# Stepwise mutation of a minibinder against ribosomal protein uL22

Target, large ribosomal subunit protein uL22 of Treponema pallidum: MTERVTYRAKTKFLVASPTKVRPVANVVKCKPYVRAMALLGHLPHKGARLISKVMKSAASNAIDRDKRLDEERLFVRDIQIDEGPRLKRLWCRGRGRGDVQLKRMCHITVVVEESVRTKDGSKG

Starting minibinder, 64 residues: SDEEIKNSIEAIIWLINYIIEVIENYLKSGGKISLEEFLAKISKLLNVIIMILEDIKELLEEQQ

Predicted structure:
């Protein structure tokens, strides 16, 4: 059986807007892991820190399952940003327009696989 | 693939728009943002754009 083996990590209920996190994810998906982590390191966005943590978890999962893998042999296949529930603030003290503050949440899933590419596309 | 190239171009456009926002925030800051902090942020964002351009170049070479 020669199907592609993937490894993943998911973190739920992150306090971050999915619409603000998705552009960051789009910068780094479909790249070698080392390249993607270097790109995330240069980005100042909150989403870059969040995605970086989930990326490291996915890489750790892959290496734990196959000890022959290392970070240089991993490829980021996909990053999925799902909308989570909205965190509703308790505003019983206030009246009027200020009682509708919702904190948006997201779930981040990172999918990595063993890289079949041997070209060095990164300088890191 | 053509889709990877399209996504990379969209990422560059998004980053350029973000750089513009950083510049505008610096100009509006009234000195609250130091020149050093501003230049460091711009430099990092430009480096990301260069890295993405290198990836696009590599994808185009693979097509030929």
């Amino acid at each position: 059986m020669t199907e592609r083996v993937t490894y993943r990590a998911k973190t739920k209920f992150l306090v971050a807007s999915p619409t603000k996190v998705r552009p960051v994810a789009n910068v780094v998906k479909c790249k070698p892991y080392v390249r993607a982590m270097a790109l995330l390191g240069h980005l100042p966005h909150k989403g870059a820190r969040l995605i970086s943590k989930v990326m490291k978890s996915a890489a750790s999962n892959a290496i734990d399952r196959d000890k022959r893998l290392d970070e240089e042999r991993l490829f980021v296949r996909d990053i999925q940003i799902d909308e989570g529930p909205r965190l509703k603030r308790l505003w019983c003290r206030g009246r009027g327009r200020g009682d509708v503050q919702l904190k948006r949440m997201c779930h981040i899933t990172v999918v990595v696989e063993e890289s079949v590419r041997t070209k060095d596309g990164s300088k890191g | 693939s053509d889709e990877e190239i399209k996504n990379s171009i969209e990422a560059i456009i998004w980053l350029i728009n973000y750089i513009i926002e950083v510049i505008e925030n610096y100009l509006k800051s009234g000195g609250k943002i130091s020149l050093e902090e501003f230049l460091a942020k711009i430099s990092k964002l430009l480096n990301v754009i260069i890295m993405i351009l290198e990836d696009i170049k590599e994808l185009l070479e693979e097509q030929q």

The site comprised a largely nonpolar target surface (Pro23, Val24, Val27, Ala38, Leu39 and His42 to Pro44), together with His45 and the basic residues Lys31 and Arg35. Binder helix 1 presented Ala11, Trp14 and Tyr18, while helix 2 presented Lys41, Lys44, Val48, Met51, Glu54 and Asp55.

All structures and changes in binding were computed, and none was confirmed by measurement. At each step, a script made one mutation in the best design so far, termed the reference.

## The start of helix 1 and the middle of helix 2

Step 1 introduced N7R in helix 1, where Asn7 had no stable contact with the target. When evaluated, the mutation was predicted to help binding, and it joined the reference. Arg7 lay against target Asn26 and Lys29. Its long, flexible side chain probably reached a surface that asparagine could not, despite sharing the lysine's positive charge.

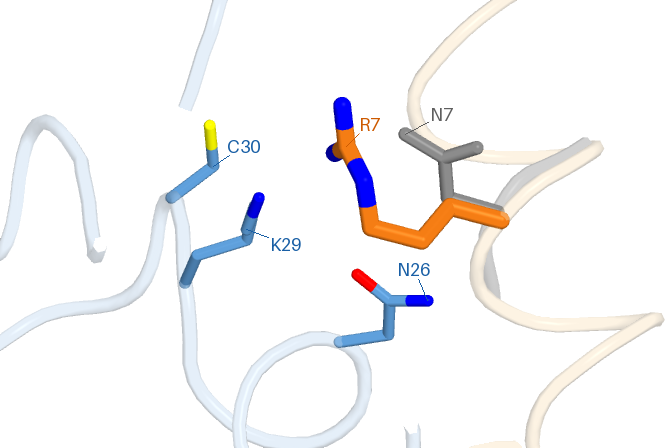
Close-up of N7R, with the old side chain in gray, the new one in orange, and target Asn26, Lys29 and Cys30 in blue. The close-ups each come from a single predicted structure, whose polar contacts are dashed; a bond that most other predictions lack is treated as absent in the text.

Step 2 made M51Y in helix 2, where Met51 had rested on target Arg35 and Leu39 and formed a backbone hydrogen bond with Arg35. The mutation pushed predicted binding sharply downward and was discarded. The variant could not be placed reliably on the target. A rigid aromatic ring may not have fitted where methionine could bend.

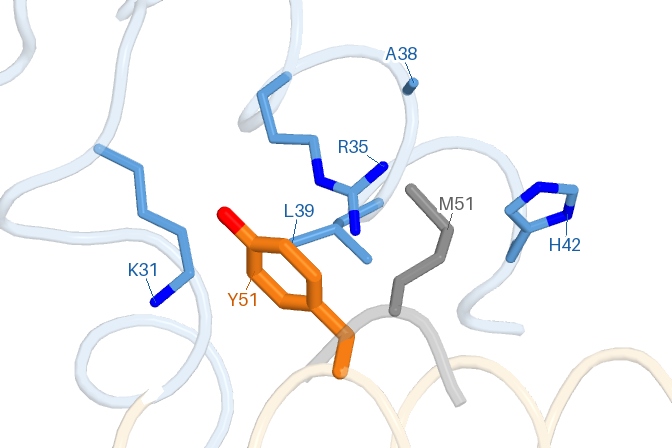
M51Y with target Lys31, Arg35, Ala38, Leu39 and His42.

Step 3, S8N, changed a helix 1 serine that only grazed target Lys31. With S8N installed, the design was predicted to be a superior binder, and the reference now carried N7R and S8N. Asn8 formed a hydrogen bond with Lys31, plausibly because the longer side chain brought an acceptor oxygen within reach of the lysine.

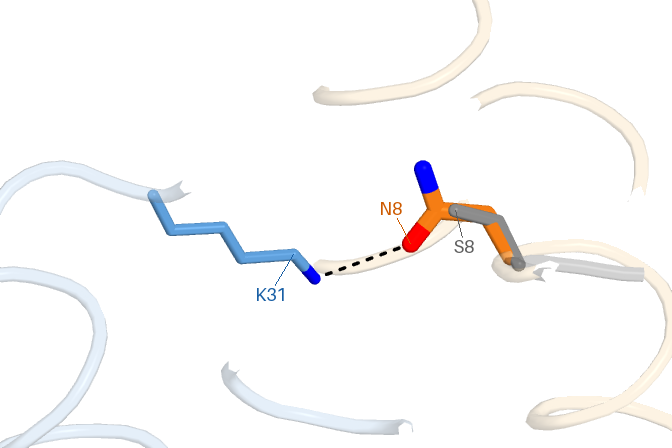
S8N with target Lys31.

Step 4, V48M, altered a helix 2 valine seated against target His42 and Leu43. In the presence of V48M, modelled binding appeared greatly diminished, so valine stayed. Met48 kept those neighbors and added target Leu39. Elsewhere, binder Trp14 gained target Leu43, while binder Lys41 lost target Pro44. The larger residue may have shifted how the helices sat.

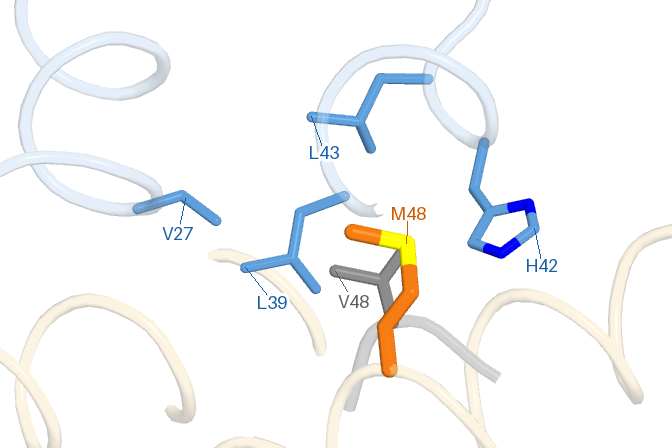
V48M with target Val27, Leu39, His42 and Leu43.

## The helix 1 face and the acidic end of helix 2

Step 5 made Y18H in helix 1, where Tyr18 had lain against target Pro44 and His45. The variant's predicted affinity was far lower than that of the reference, which was retained. His18 touched and hydrogen-bonded to His45, but neither it nor binder Lys41 held on to Pro44. The new bond apparently did not compensate for losing the larger ring against the proline.

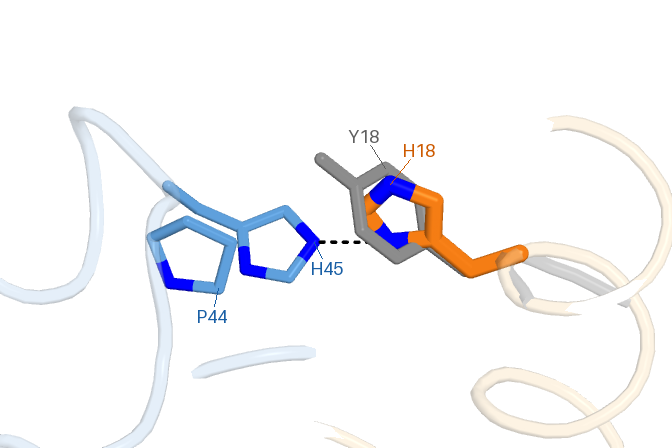
Y18H with target Pro44 and His45.

Step 6 introduced A11I at a helix 1 alanine in contact with target Val27. Computed affinity worsened greatly, and the mutation was dropped. No dependable bound arrangement emerged. The helix probably approached Val27 closely enough to admit a methyl group but not a branched side chain.

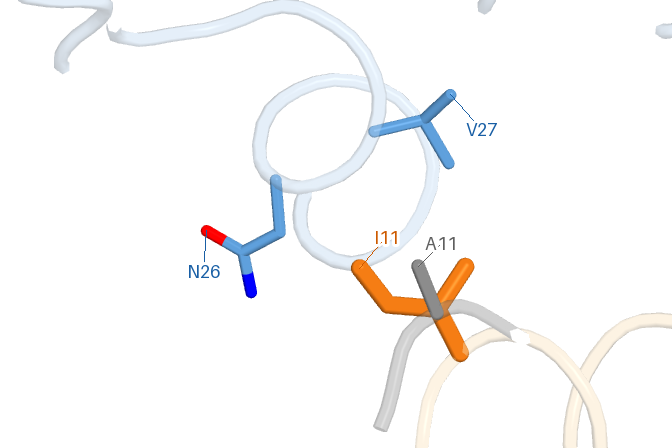
A11I with target Asn26 and Val27.

Step 7, D55Q, neutralized a helix 2 aspartate that formed salt bridges with target Lys31 and Arg35. On evaluation, it was predicted to hurt binding severely and was not kept. Gln55 still touched Lys31 but could form no salt bridge. Arg35 also lost its backbone hydrogen bond with binder Met51 and its salt bridge with binder Glu54, suggesting that Asp55 had organized a wider polar network.

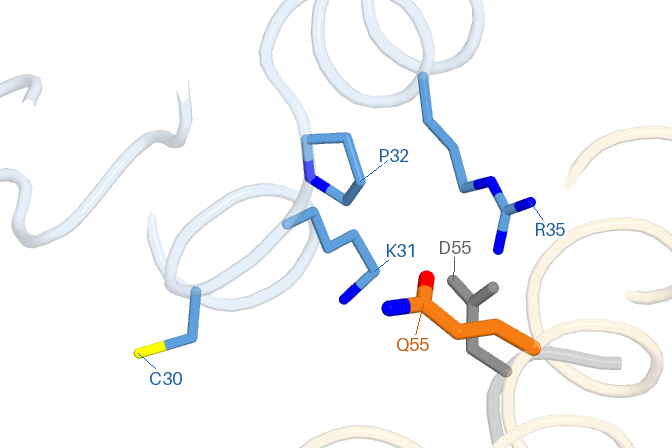
D55Q with target Cys30, Lys31, Pro32 and Arg35.

## Binder position 7 and the neighboring target loop

Step 8, R7Y, replaced the arginine lying against target Asn26 and Lys29. The mutation moved predicted binding downward, and Arg7 remained. Tyr7 only brushed Asn26, probably because a stiff ring could not follow the surface as arginine had. Gains elsewhere did not offset this: binder Tyr18 hydrogen-bonded to the backbone of target Pro44, and binder Lys44 and Met51 reached target Pro44 and His42, respectively.

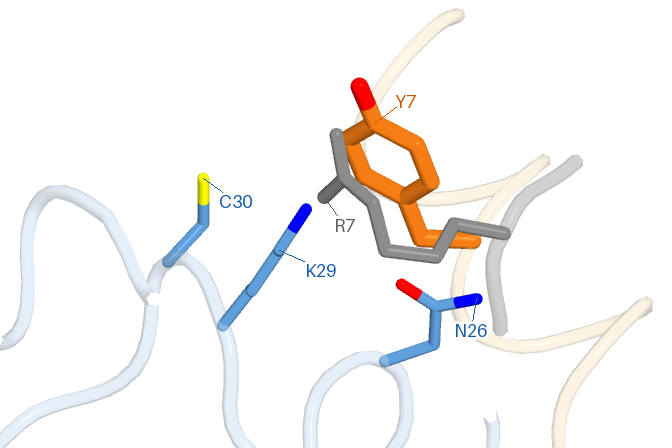
R7Y with target Asn26, Lys29 and Cys30.

Step 9, R7W, put a larger ring in place of the same arginine beside target Asn26 and Lys29. With R7W installed, the design was expected to be a far inferior binder and was set aside. Trp7 met target Cys30 instead of the earlier partners. Flexible reach therefore seemed more useful here than bulk.

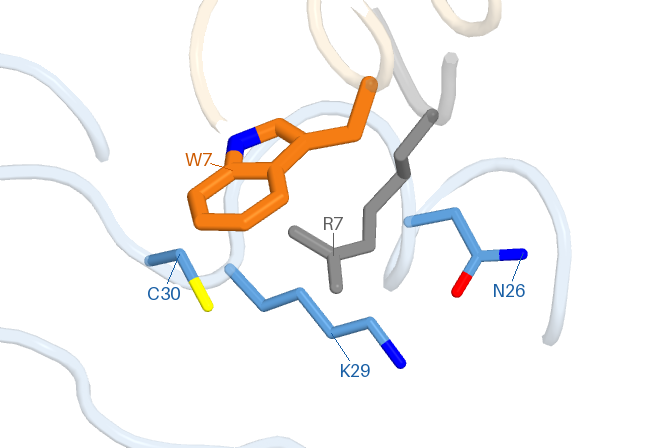
R7W with target Asn26, Lys29 and Cys30.

## The surface around target Val27 and Leu43

Step 10, V48I, added one carbon to the binder valine facing target His42 and Leu43. In its presence, computed binding appeared much weaker, and the reference stood. Like methionine, Ile48 kept those contacts and reached target Leu39. Because isoleucine preserved valine's branching, excess volume was the likeliest shared cause, although the contacts alone did not explain the loss.

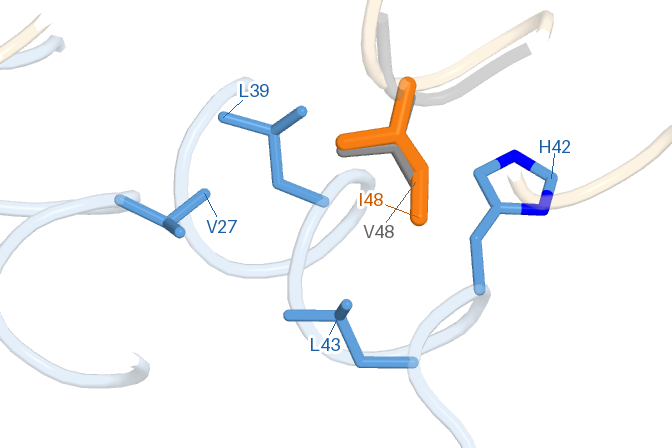
V48I with target Val27, Leu39, His42 and Leu43.

Step 11, L15W, enlarged a helix 1 leucine that had only marginal contact with target Leu43. The variant's modelled affinity was much lower than the reference's, so leucine was kept. Its position on the target was uncertain. Tryptophan may have crowded the interface or disturbed packing between the binder's own helices.

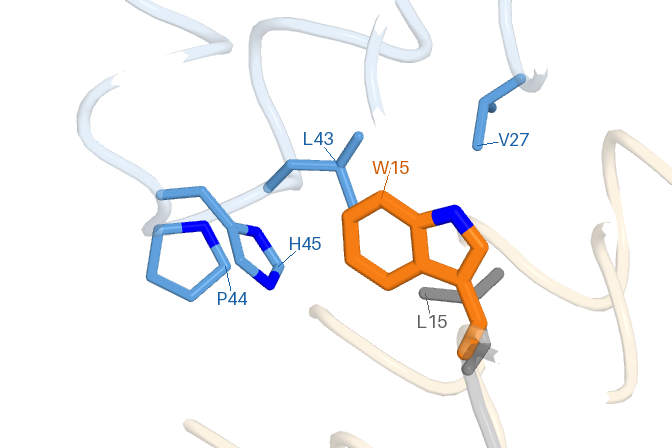
L15W laid onto the earlier design's pose, with target Val27, Leu43, Pro44 and His45.

Step 12 made L45Q in helix 2, where Leu45 had rested on target Pro44. Predicted affinity worsened, and the reference was unchanged. Gln45 merely skimmed target His42, Leu43 and Pro44, and binder Lys41 lost contact with Pro44. A polar amide was presumably a poorer partner than leucine for the nonpolar proline ring.

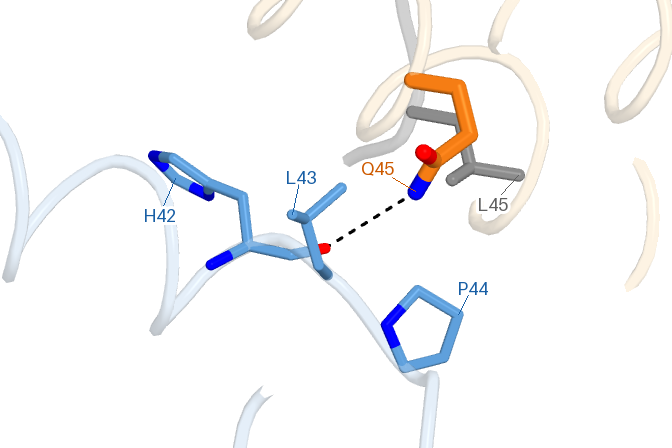
L45Q with target His42, Leu43 and Pro44.

Step 13, A11W, returned to the binder alanine opposite target Val27. Binding was evaluated, and the mutation was predicted to hurt it greatly, so Ala11 stayed. No credible complex was obtained. As with isoleucine, the likely cause was too little room between helix 1 and the target.

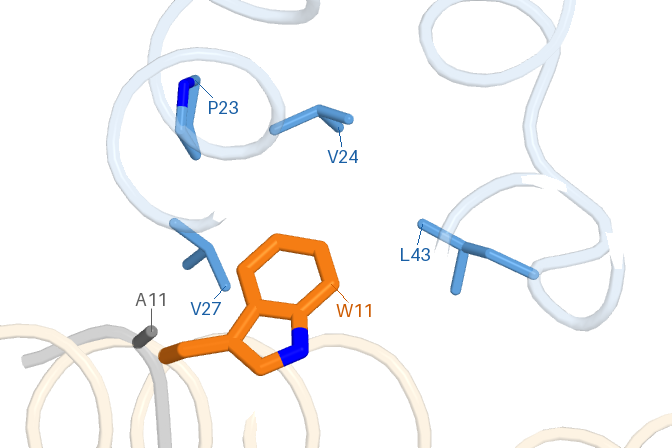
A11W with target Pro23, Val24, Val27 and Leu43.

Step 14, A11L, exchanged that alanine against target Val27 for leucine. This drove computed binding far downward and was not carried forward. Again, the binder had no well-defined placement. Since leucine is readily accommodated in helices, the results at this position pointed to size as the limit, more than any particular shape.

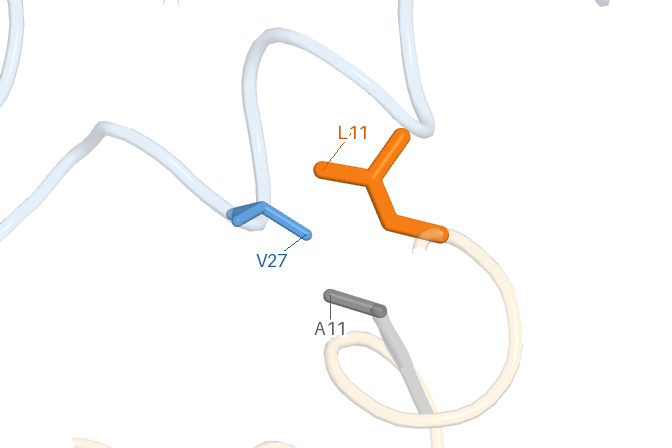
A11L with target Val27.

## The middle of helix 1 and the target's basic patch

Step 15, W14M, removed the helix 1 ring that spanned target Pro23, Val24, Val27 and His45. With methionine installed, the design was predicted to be a much poorer binder, and Trp14 was retained. Met14 reached only Pro23. A narrow chain, although hydrophobic, apparently could not cover the patch as the broad indole had.

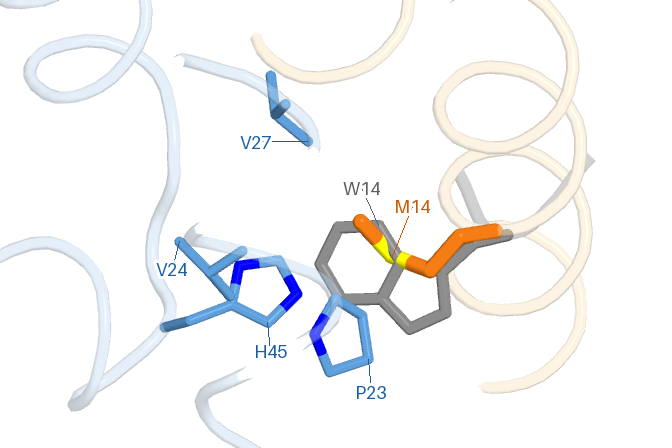
W14M with target Pro23, Val24, Val27 and His45.

Step 16, D55F, replaced the binder aspartate paired with target Lys31 and Arg35. In the presence of D55F, modelled binding appeared diminished, and Asp55 stayed. Phe55 lay against Lys31 and Arg35 without pairing their charges. Arg35 lost its interactions with binder Met51 and Glu54 but gained a salt bridge with binder Glu58. That bridge and the ring's packing may explain why the penalty was milder than for glutamine.

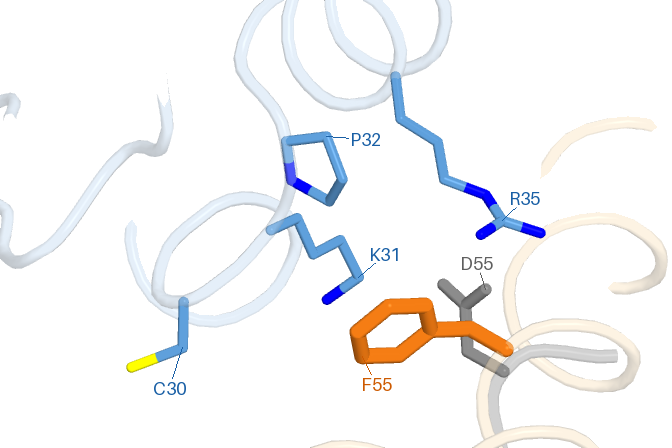
D55F with target Cys30, Lys31, Pro32 and Arg35.

Step 17, L15F, revisited the binder leucine that lightly touched target Leu43. The variant's expected affinity was far below that of the reference, and it was discarded. As with tryptophan, no reliable binding mode was found, leaving no contacts to interpret. The position may have lacked room for an aromatic ring.

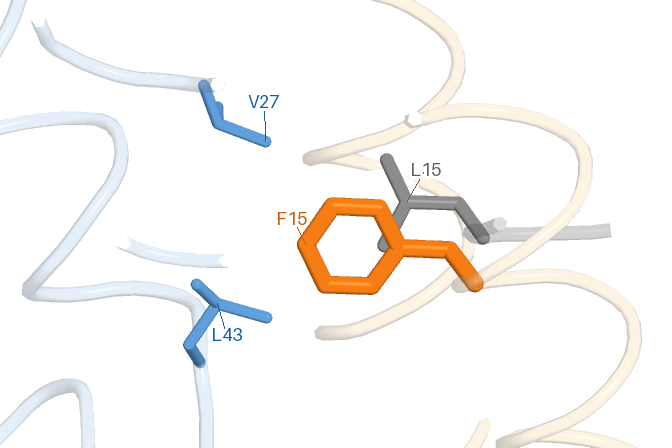
L15F with target Val27 and Leu43.

## The interface as a whole

The best design carried N7R and S8N. Its interface was modelled with confidence, and it was predicted to bind far better than the starting minibinder.

Final sequence: SDEEIKRNIEAIIWLINYIIEVIENYLKSGGKISLEEFLAKISKLLNVIIMILEDIKELLEEQQ

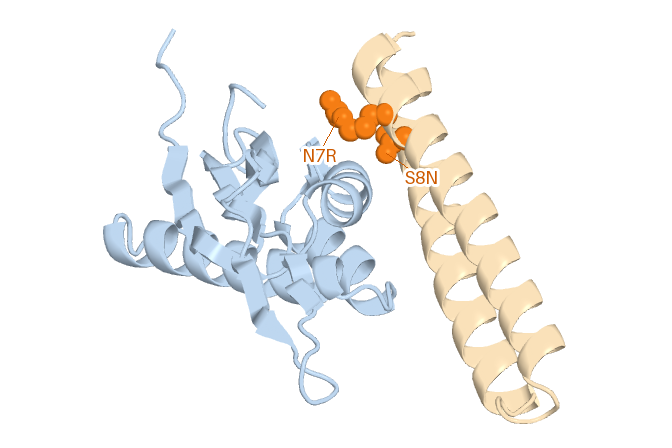
The final complex, with the target in pale blue, the binder in pale orange, and the side chains changed by N7R and S8N as orange spheres.

The predictions favored a closely fitted nonpolar center. On helix 1, this meant a broad ring at Trp14 over target Pro23, Val24, Val27 and His45, Tyr18 against target Pro44 and His45, and a very small residue, Ala11, opposite target Val27. On helix 2, it meant nonpolar Leu45 on target Pro44, compact Val48 against target His42 and Leu43, and flexible Met51 beside target Arg35, Ala38 and Leu39.

Around that center, the predictions favored polar side chains of suitable reach: Arg7 along target Asn26 and Lys29, Asn8 hydrogen-bonded to target Lys31, and acidic Asp55 paired with target Lys31 and Arg35. They disfavored added bulk at binder positions 11 and 48, aromatic rings at 7, 15 and 51, smaller replacements at 14 and 18, a polar amide at 45, and loss of the negative charge at 55.